The starting design was a 66-residue helical minibinder directed at the bacteriophage CI repressor from Enterobacterales.

Target sequence: MSNILDGLHDRLISELKRVGPLVVSKAAGISRATIYNWMEKGNVPLDKLSLLASAGVDITFVLTGSYVVPEASEYGTVNNADEAEMLAEYRAGDEDARDVARYTLAKAAARKRKAS

Starting design: DDNLKALEKIIEIVKKAMKKYPTPKEIKKEALRRTTKYAKKNGIDLDVDSARLIISAITLALKAQS

The two are predicted to dock like this:
Amino acid sequence: MSNILDGLHDRLISELKRVGPLVVSKAAGISRATIYNWMEKGNVPLDKLSLLASAGVDITFVLTGSYVVPEASEYGTVNNADEAEMLAEYRAGDEDARDVARYTLAKAAARKRKAS
Amino acid sequence: DDNLKALEKIIEIVKKAMKKYPTPKEIKKEALRRTTKYAKKNGIDLDVDSARLIISAITLALKAQS
């Protein structure tokens, strides 16, 4: 038994209240009655997690109790054509390519922080 | 009940992948492959996008626990 899953139901309720049951219902295509039933009964339908995420529910928080920090302010404009091209290629790539790009940059940033 | 069993199995899958592979990409790729195989064998209706979300969340939580 894993402590990761403790409190899963309470966190689902918290997220549904934060986003708003009506907002989630409209965005995810799930009836309001179903959403209220989940809030009362505490079930987390694994086959609906991607729909809930698209509606704004933080699935990482629901499953783990850990937040992914909101990054809205980090979505600003690019500084030059090179950055714009890089972002376009990142968006056009598949998930594997995006994972490699993220890993490479994170590793380089970590080396810089060591101040060697 | 079935959802909890599936989540516990996915946690095990991610733990094993973390022991075998050094990078997040390789860990997530292996975990997704085994999770999809598990779901298919057991008749669990779990789409790829939801599986990726679960695996990402579990990987984050396990790294935080070290």
């Amino acid at each position: 038994m894993s402590n990761i899953l403790d409190g899963l139901h309470d966190r689902l309720i918290s997220e549904l209240k934060r986003v708003g049951p009506l907002v989630v219902s409209k965005a995810a295509g799930i009836s309001r009655a179903t959403i209220y039933n989940w809030m009362e009964k505490g079930n987390v339908p694994l086959d609906k997690l991607s729909l809930l995420a698209s509606a704004g529910v933080d699935i990482t928080f629901v499953l783990t109790g850990s937040y992914v920090v909101p990054e809205a302010s980090e979505y600003g404009t690019v500084n030059n054509a090179d950055e714009a091209e890089m972002l376009a290629e990142y968006r056009a790539g598949d998930e594997d390519a995006r994972d490699v790009a993220r890993y490479t940059l994170a590793k380089a940033a970590a080396r810089k922080r060591k101040a060697s | 009940d079935d959802n909890l069993k599936a989540l516990e199995k996915i946690i095990e899958i991610v733990k094993k992948a973390m022991k075998k592979y050094p990078t997040p990409k390789e860990i997530k790729k292996e975990a997704l492959r085994r999770t999809t195989k598990y779901a298919k064998k057991n008749g669990i209706d779990l789409d790829v996008d939801s599986a990726r979300l679960i695996i990402s969340a579990i990987t984050l939580a396990l790294k935080a626990q070290s």

All structures and effects on binding described here came from computational prediction, and none was measured in a laboratory.

The binder presented helices 1 and 3 to a largely hydrophobic surface. On helix 1, N3 hydrogen-bonded to the backbone of target V44, L7 lay among target L5, L46 and L63, and I11 met target L5. On helix 3, I54, A57, A61 and L62 together covered target I4, L49, T60, L63 and T64. At the polar edge, binder D47 and S50 hydrogen-bonded to target S50, while binder D45 sat near the like charge of target D47. Each mutant was made from the best design up to that point, called the working design.

## Mutant 1: D47E and L60A

For the D47E and L60A mutant, the predicted strength of binding persisted. Glutamate at binder position 47 kept the hydrogen bond to target S50 despite its extra length. Binder L60 had only grazed target T60, and alanine only grazed target V68, so little was at stake there. Neither substitution was kept.

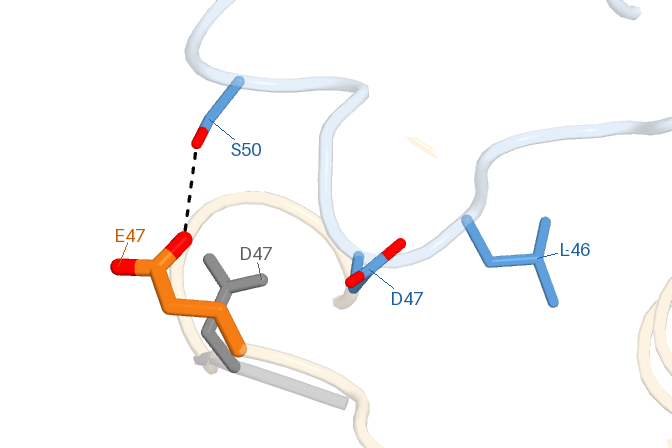
D47E beside target L46, D47 and S50, with the old side chain in gray, the new one in orange and target residues in blue. Only one of the repeated predictions is pictured each time, with dashes for its possible hydrogen bonds; the description keeps to bonds found in a majority of the models.

## Mutant 2: I11V and S50N

Carrying I11V and S50N, the binder was predicted to perform like the working design. Valine kept target L5 and added I4. Asparagine preserved the serine's hydrogen bonds to target L46 and S50 and also reached the backbone of target D47. Elsewhere, contacts were both gained and lost, which suggested an even trade, and the starting design stayed.

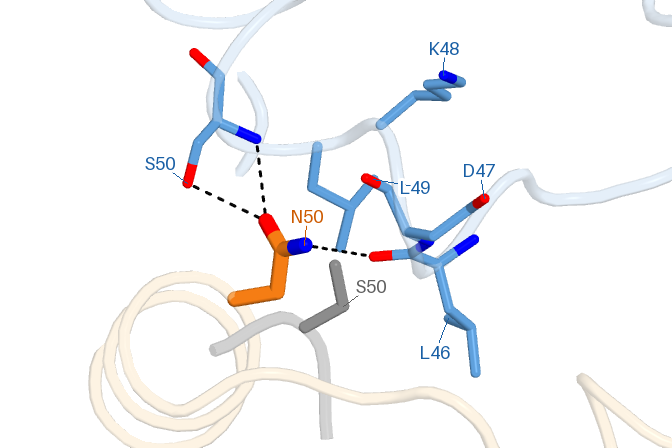
S50N against the target stretch from L46 to S50.

## Mutant 3: K29E and T36L

With K29E and T36L, modelled binding held steady. Both positions lay on binder helix 2 and made no lasting contact with the target before or after, probably why even a charge reversal went unnoticed. Neither was retained.

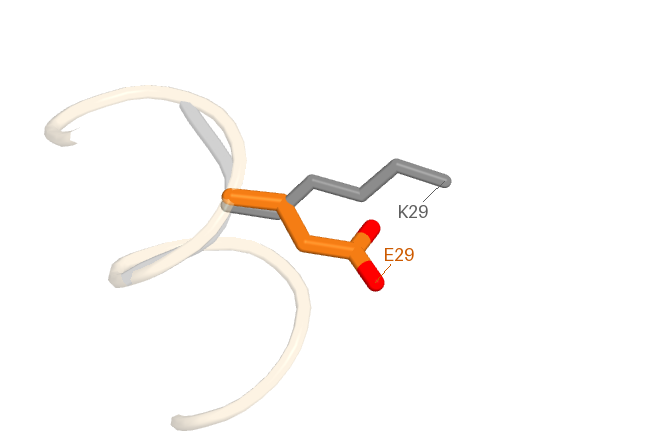
K29E, with the old binder superimposed on the new model and no target residue near enough to draw.

## Mutant 4: I11Y, K25N and S50Y

I11Y, K25N and S50Y sent predicted binding far below that of the working design. The mutant could not be placed reliably on the target, so its contacts were unknown. Binder I11 had rested on target L5 and binder S50 had bonded to the target backbone, whereas K25 lay away from the interface. Crowding by one or both tyrosines was a plausible cause, and the set was dropped.

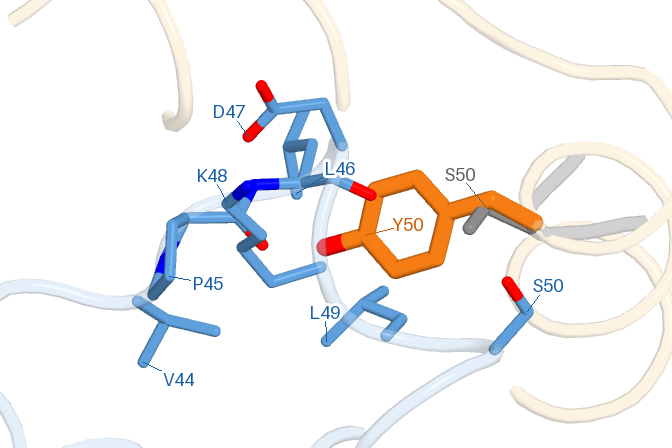
S50Y near target V44 through S50, with the mutant overlaid on the earlier design's placement.

## Mutant 5: K29A and L62Q

K29A and L62Q, placed in the working design, left computed binding about where it was. Binder position 29 remained out of contact. Glutamine only brushed target I4, against which L62 had rested, and the binder shifted on the target. That leucine contact therefore seemed dispensable in this background, though the working design went unchanged.

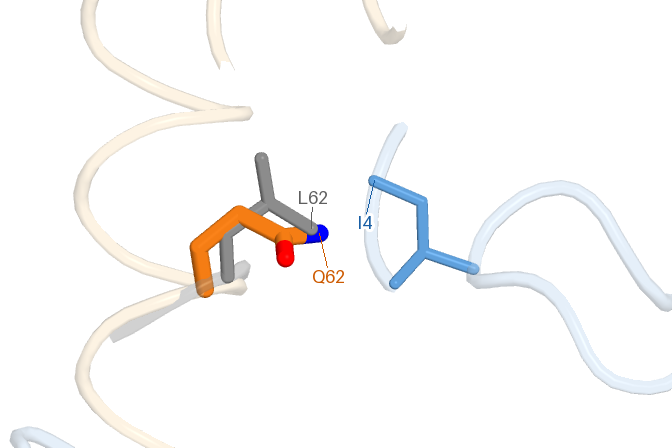
L62Q beside target I4, with the old binder superimposed on the new model.

## Mutant 6: I58F and A61K

For the I58F and A61K mutant, predicted binding strength grew greatly. Binder I58 had scarcely reached target T64, but phenylalanine lay against target I4, L5 and T64, apparently filling unused hydrophobic space. Lysine kept the alanine's contacts with target I4 and T64 and added hydrogen bonds to the T64 backbone and to target S66. Its long aliphatic stem and polar tip seemed to suit this border of the patch. The contributions were not separated, and both substitutions entered the working design.

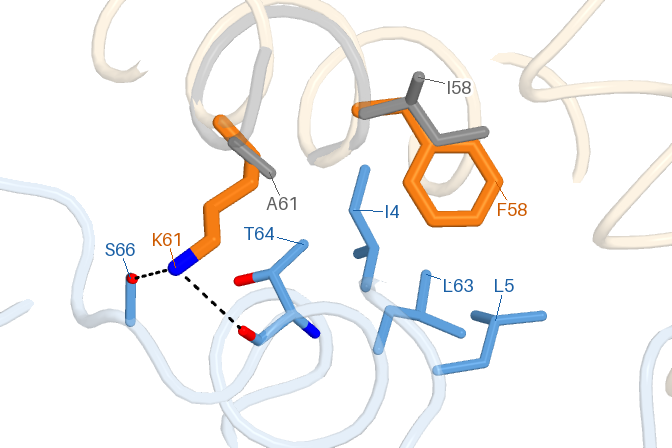
I58F and A61K among target I4, L5, L63, T64 and S66.

## Mutant 7: L7T and D45W

The binder bearing L7T and D45W was predicted to underperform the working design by a wide margin. Threonine held target L5 but lost target L46 and L63, while tryptophan leaned on target D47. New helix 3 contacts with target L46, L49 and I59 did not compensate. A short, polar residue in a cluster of leucines was the likelier culprit, although tryptophan could have contributed. Both were discarded.

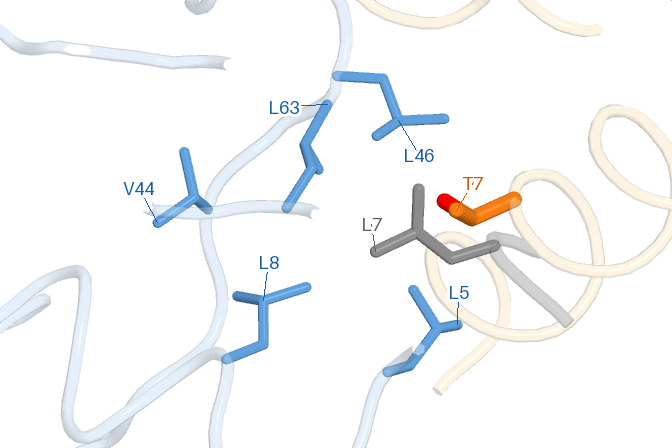
L7T with target L5, L8, V44, L46 and L63.

## Mutant 8: D45K, A57P and F58L

With D45K, A57P and F58L, computed binding weakened. Leucine at binder position 58 kept target I4 but gave up L5 and T64. Proline lost target L63 and may have strained helix 3, and binder K61 no longer bonded to target S66. Lysine at position 45 hardly reached target D47 despite the opposite charge. The working design kept its previous residues.

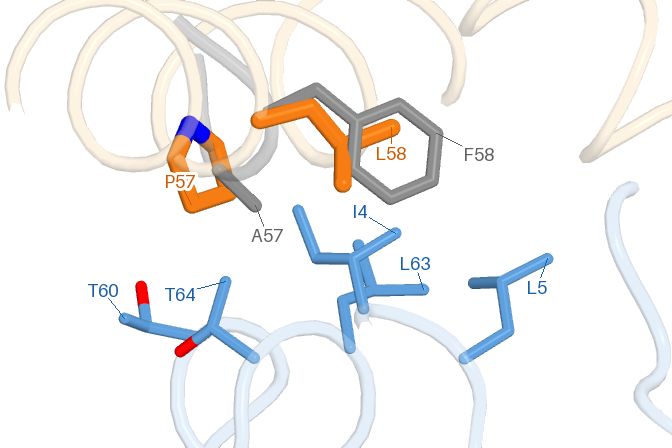
F58L and A57P facing target I4, L5, T60, L63 and T64.

## Mutant 9: N3M, D45A and S56T

N3M, D45A and S56T brought predicted binding up relative to the working design. Methionine surrendered the hydrogen bond to target V44 but spread across target L8, N43, V44 and L46, and neighboring binder L4 gained target L5 and H9. Alanine sat against target D47 without the aspartate's like charge, while threonine only skimmed target P70 and E71. Broader nonpolar contact and relief of repulsion were both plausible causes, and all three substitutions were carried forward.

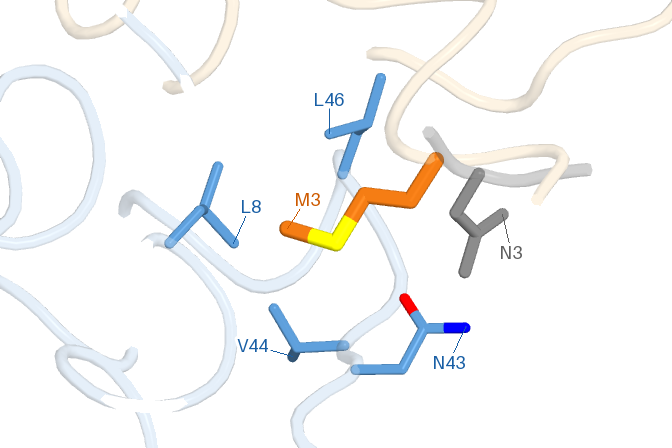
N3M alongside target L8, N43, V44 and L46.

## Mutant 10: D1S and Q65M

Introduced into the working design, D1S and Q65M shifted modelled binding favorably. Methionine settled against target I4, which glutamine had only brushed, plausibly extending the hydrophobic face of helix 3. Serine lost the aspartate's faint contacts with target H9 and N43, though an effect of removing the charge could not be excluded. Both were adopted.

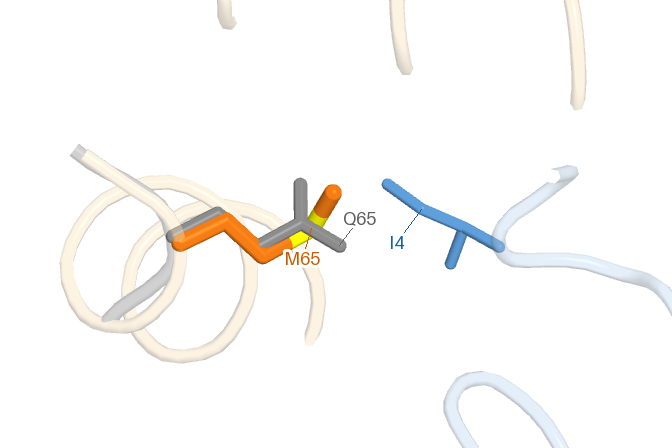
Q65M next to target I4.

## Mutant 11: L4K and D49A

For the L4K and D49A mutant, expected binding strength was essentially unchanged. Lysine maintained the leucine's contact with target L5, presumably through its aliphatic stem. Binder position 49 stayed at the fringe of target S50 as either residue. The pair was not taken up.

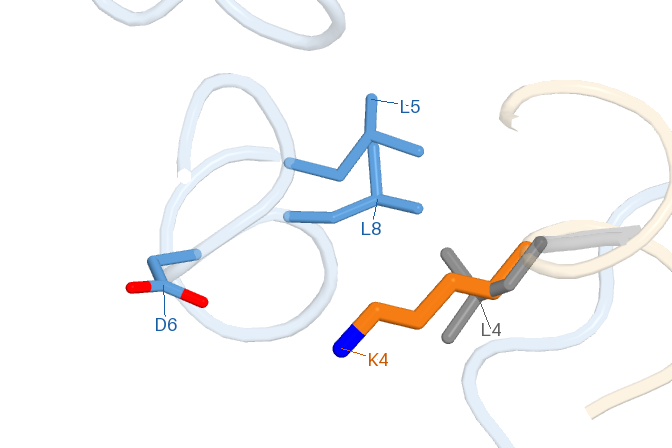
L4K near target L5, D6 and L8.

## Mutant 12: L7M, I54K and A57L

Given L7M, I54K and A57L, the binder fell far short of the working design in prediction. No trustworthy arrangement of the complex emerged. The three original residues had all touched target L63, and binder I54 had also met target L49. Burying a charge at position 54 or adding bulk at 57 could have disrupted this core, but neither explanation was tested alone. The mutant was set aside.

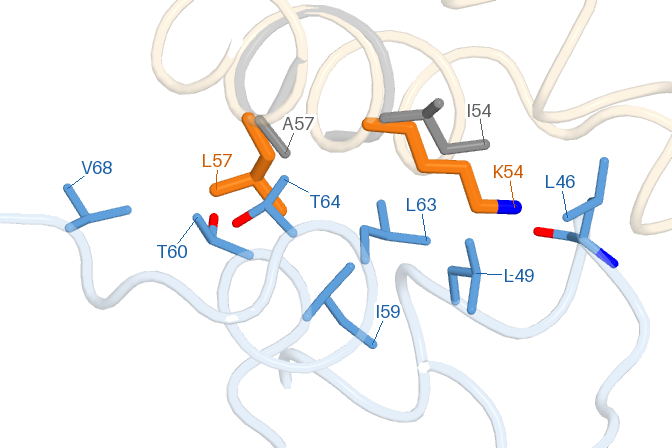
A57L and I54K near target L49, I59, T60 and L63, with the mutant overlaid on the earlier design's placement.

## Mutant 13: L7V, A45R and L62Y

With L7V, A45R and L62Y, predicted binding weakened sharply. Valine, like threonine earlier, lost target L46 and L63, suggesting that binder position 7 needed reach as well as hydrophobicity. Tyrosine made only glancing contact with target I4, which binder I11 and M65 also lost. Arginine formed a salt bridge with target D47, but this did not rescue the mutant, and nothing was kept.

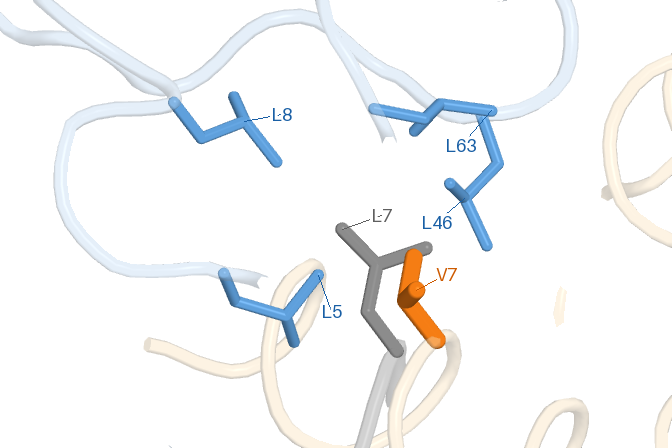
L7V amid target L5, L8, L46 and L63.

## Mutant 14: L7A and L53F

L7A and L53F took computed binding far down from that of the working design. Alanine retained only target L5, and binder position 53 moved from target S50 to T60 as the binder shifted. The hydrogen bond from binder D47 to target S50 also disappeared. A gap at position 7 fitted the earlier results, although the new ring might also have driven the shift. Neither substitution was retained.

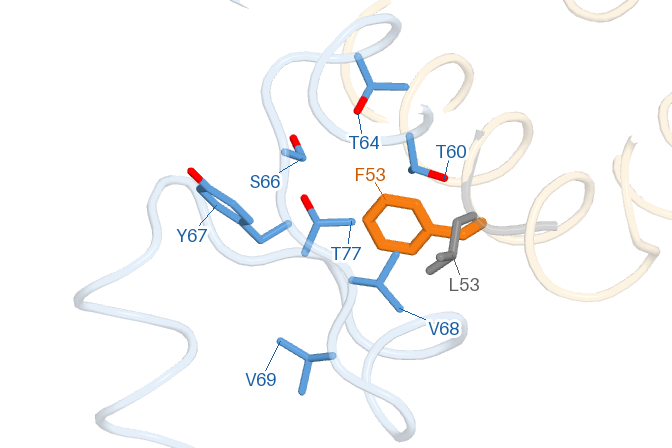
L53F with target T60, T64, S66 through V69 and T77, the old binder superimposed on the new model.

## Mutant 15: L7Y and D47Y

L7Y and D47Y, placed in the working design, caused a large unfavorable shift in predicted binding. Binder Y7 kept the leucine's partners, added target V44 and L49, and hydrogen-bonded to the V44 backbone, so its own contacts did not explain the result. However, binder M3 lost target L8, binder L4 lost target L5, and binder Y47 lacked the hydrogen bond to target S50. Displacement of helix 1, loss of that bond, or both may have been responsible. The pair was dropped.

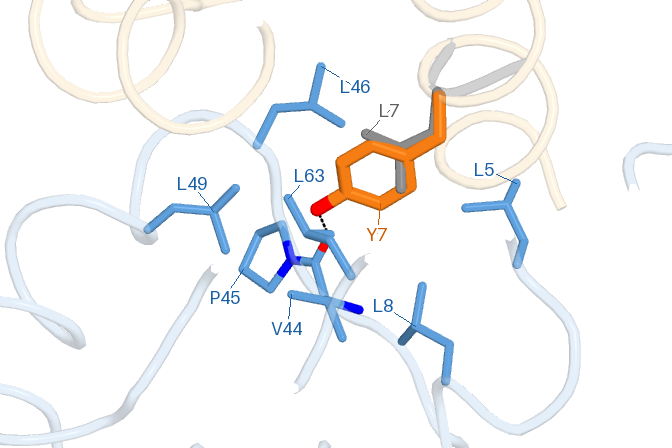
L7Y among target L5, L8, V44, L46, L49 and L63, with the old binder superimposed on the new model.

## Mutant 16: D49A and S66Q

For the D49A and S66Q mutant, modelled binding strength persisted. Binder position 49 again only grazed target S50, and the terminal residue had no stable contact in either form. The working design stood.

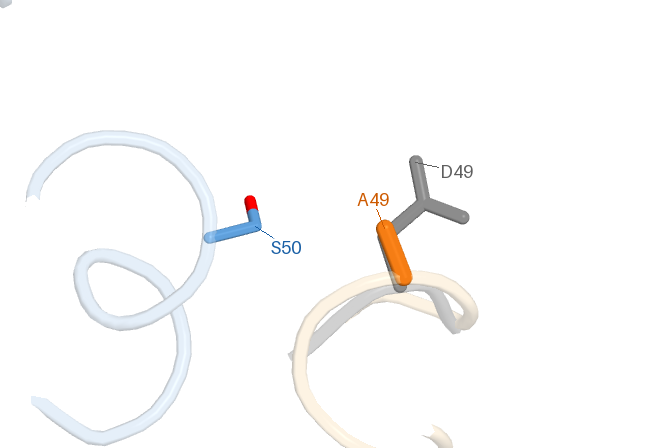
D49A beside target S50.

## The final design and the target's preferences

The best design overall was mutant 10, which carried D1S, N3M, D45A, S56T, I58F, A61K and Q65M. It was predicted to bind far better than the starting design, and its interface was modelled with confidence.

Final design: SDMLKALEKIIEIVKKAMKKYPTPKEIKKEALRRTTKYAKKNGIALDVDSARLIITAFTLKLKAMS

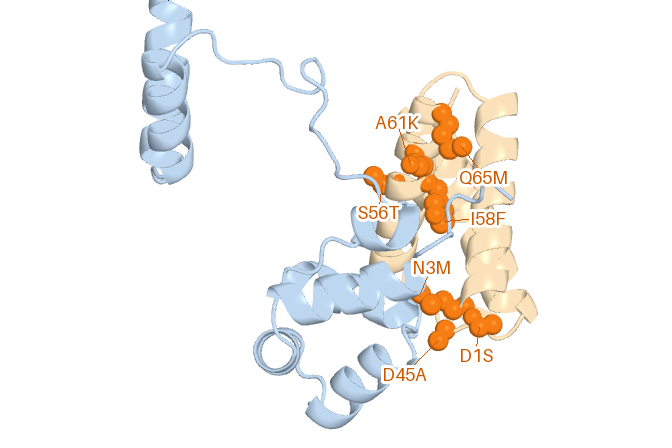
The whole final complex, with the target in pale blue, the binder in pale orange and side chains that differ from the start as orange spheres.

The predictions favored a closely fitted hydrophobic face over target I4, L5, L46, L49 and L63, centered on binder L7, I54 and a small A57. Every mutant that replaced L7 fared far worse, although each carried other substitutions too. The gains came with wider coverage around that center: methionine at binder position 3 toward target L8 and V44, an aromatic ring at 58, methionine at 65 over target I4, and lysine at 61 bonding to target T64 and S66.

At the polar edge, the predictions favored a small neutral residue at binder position 45 and modestly sized hydrogen-bonding side chains at 47 and 50, where glutamate and asparagine, respectively, were also tolerated. Binder positions 4, 29, 36, 49, 60 and 66 accepted the substitutions tried. The features to avoid, all inferred from combined substitutions, were a shorter or bulkier residue at binder position 7, charge at 54, proline or bulk at 57, and tyrosine at 11, 47, 50 or 62.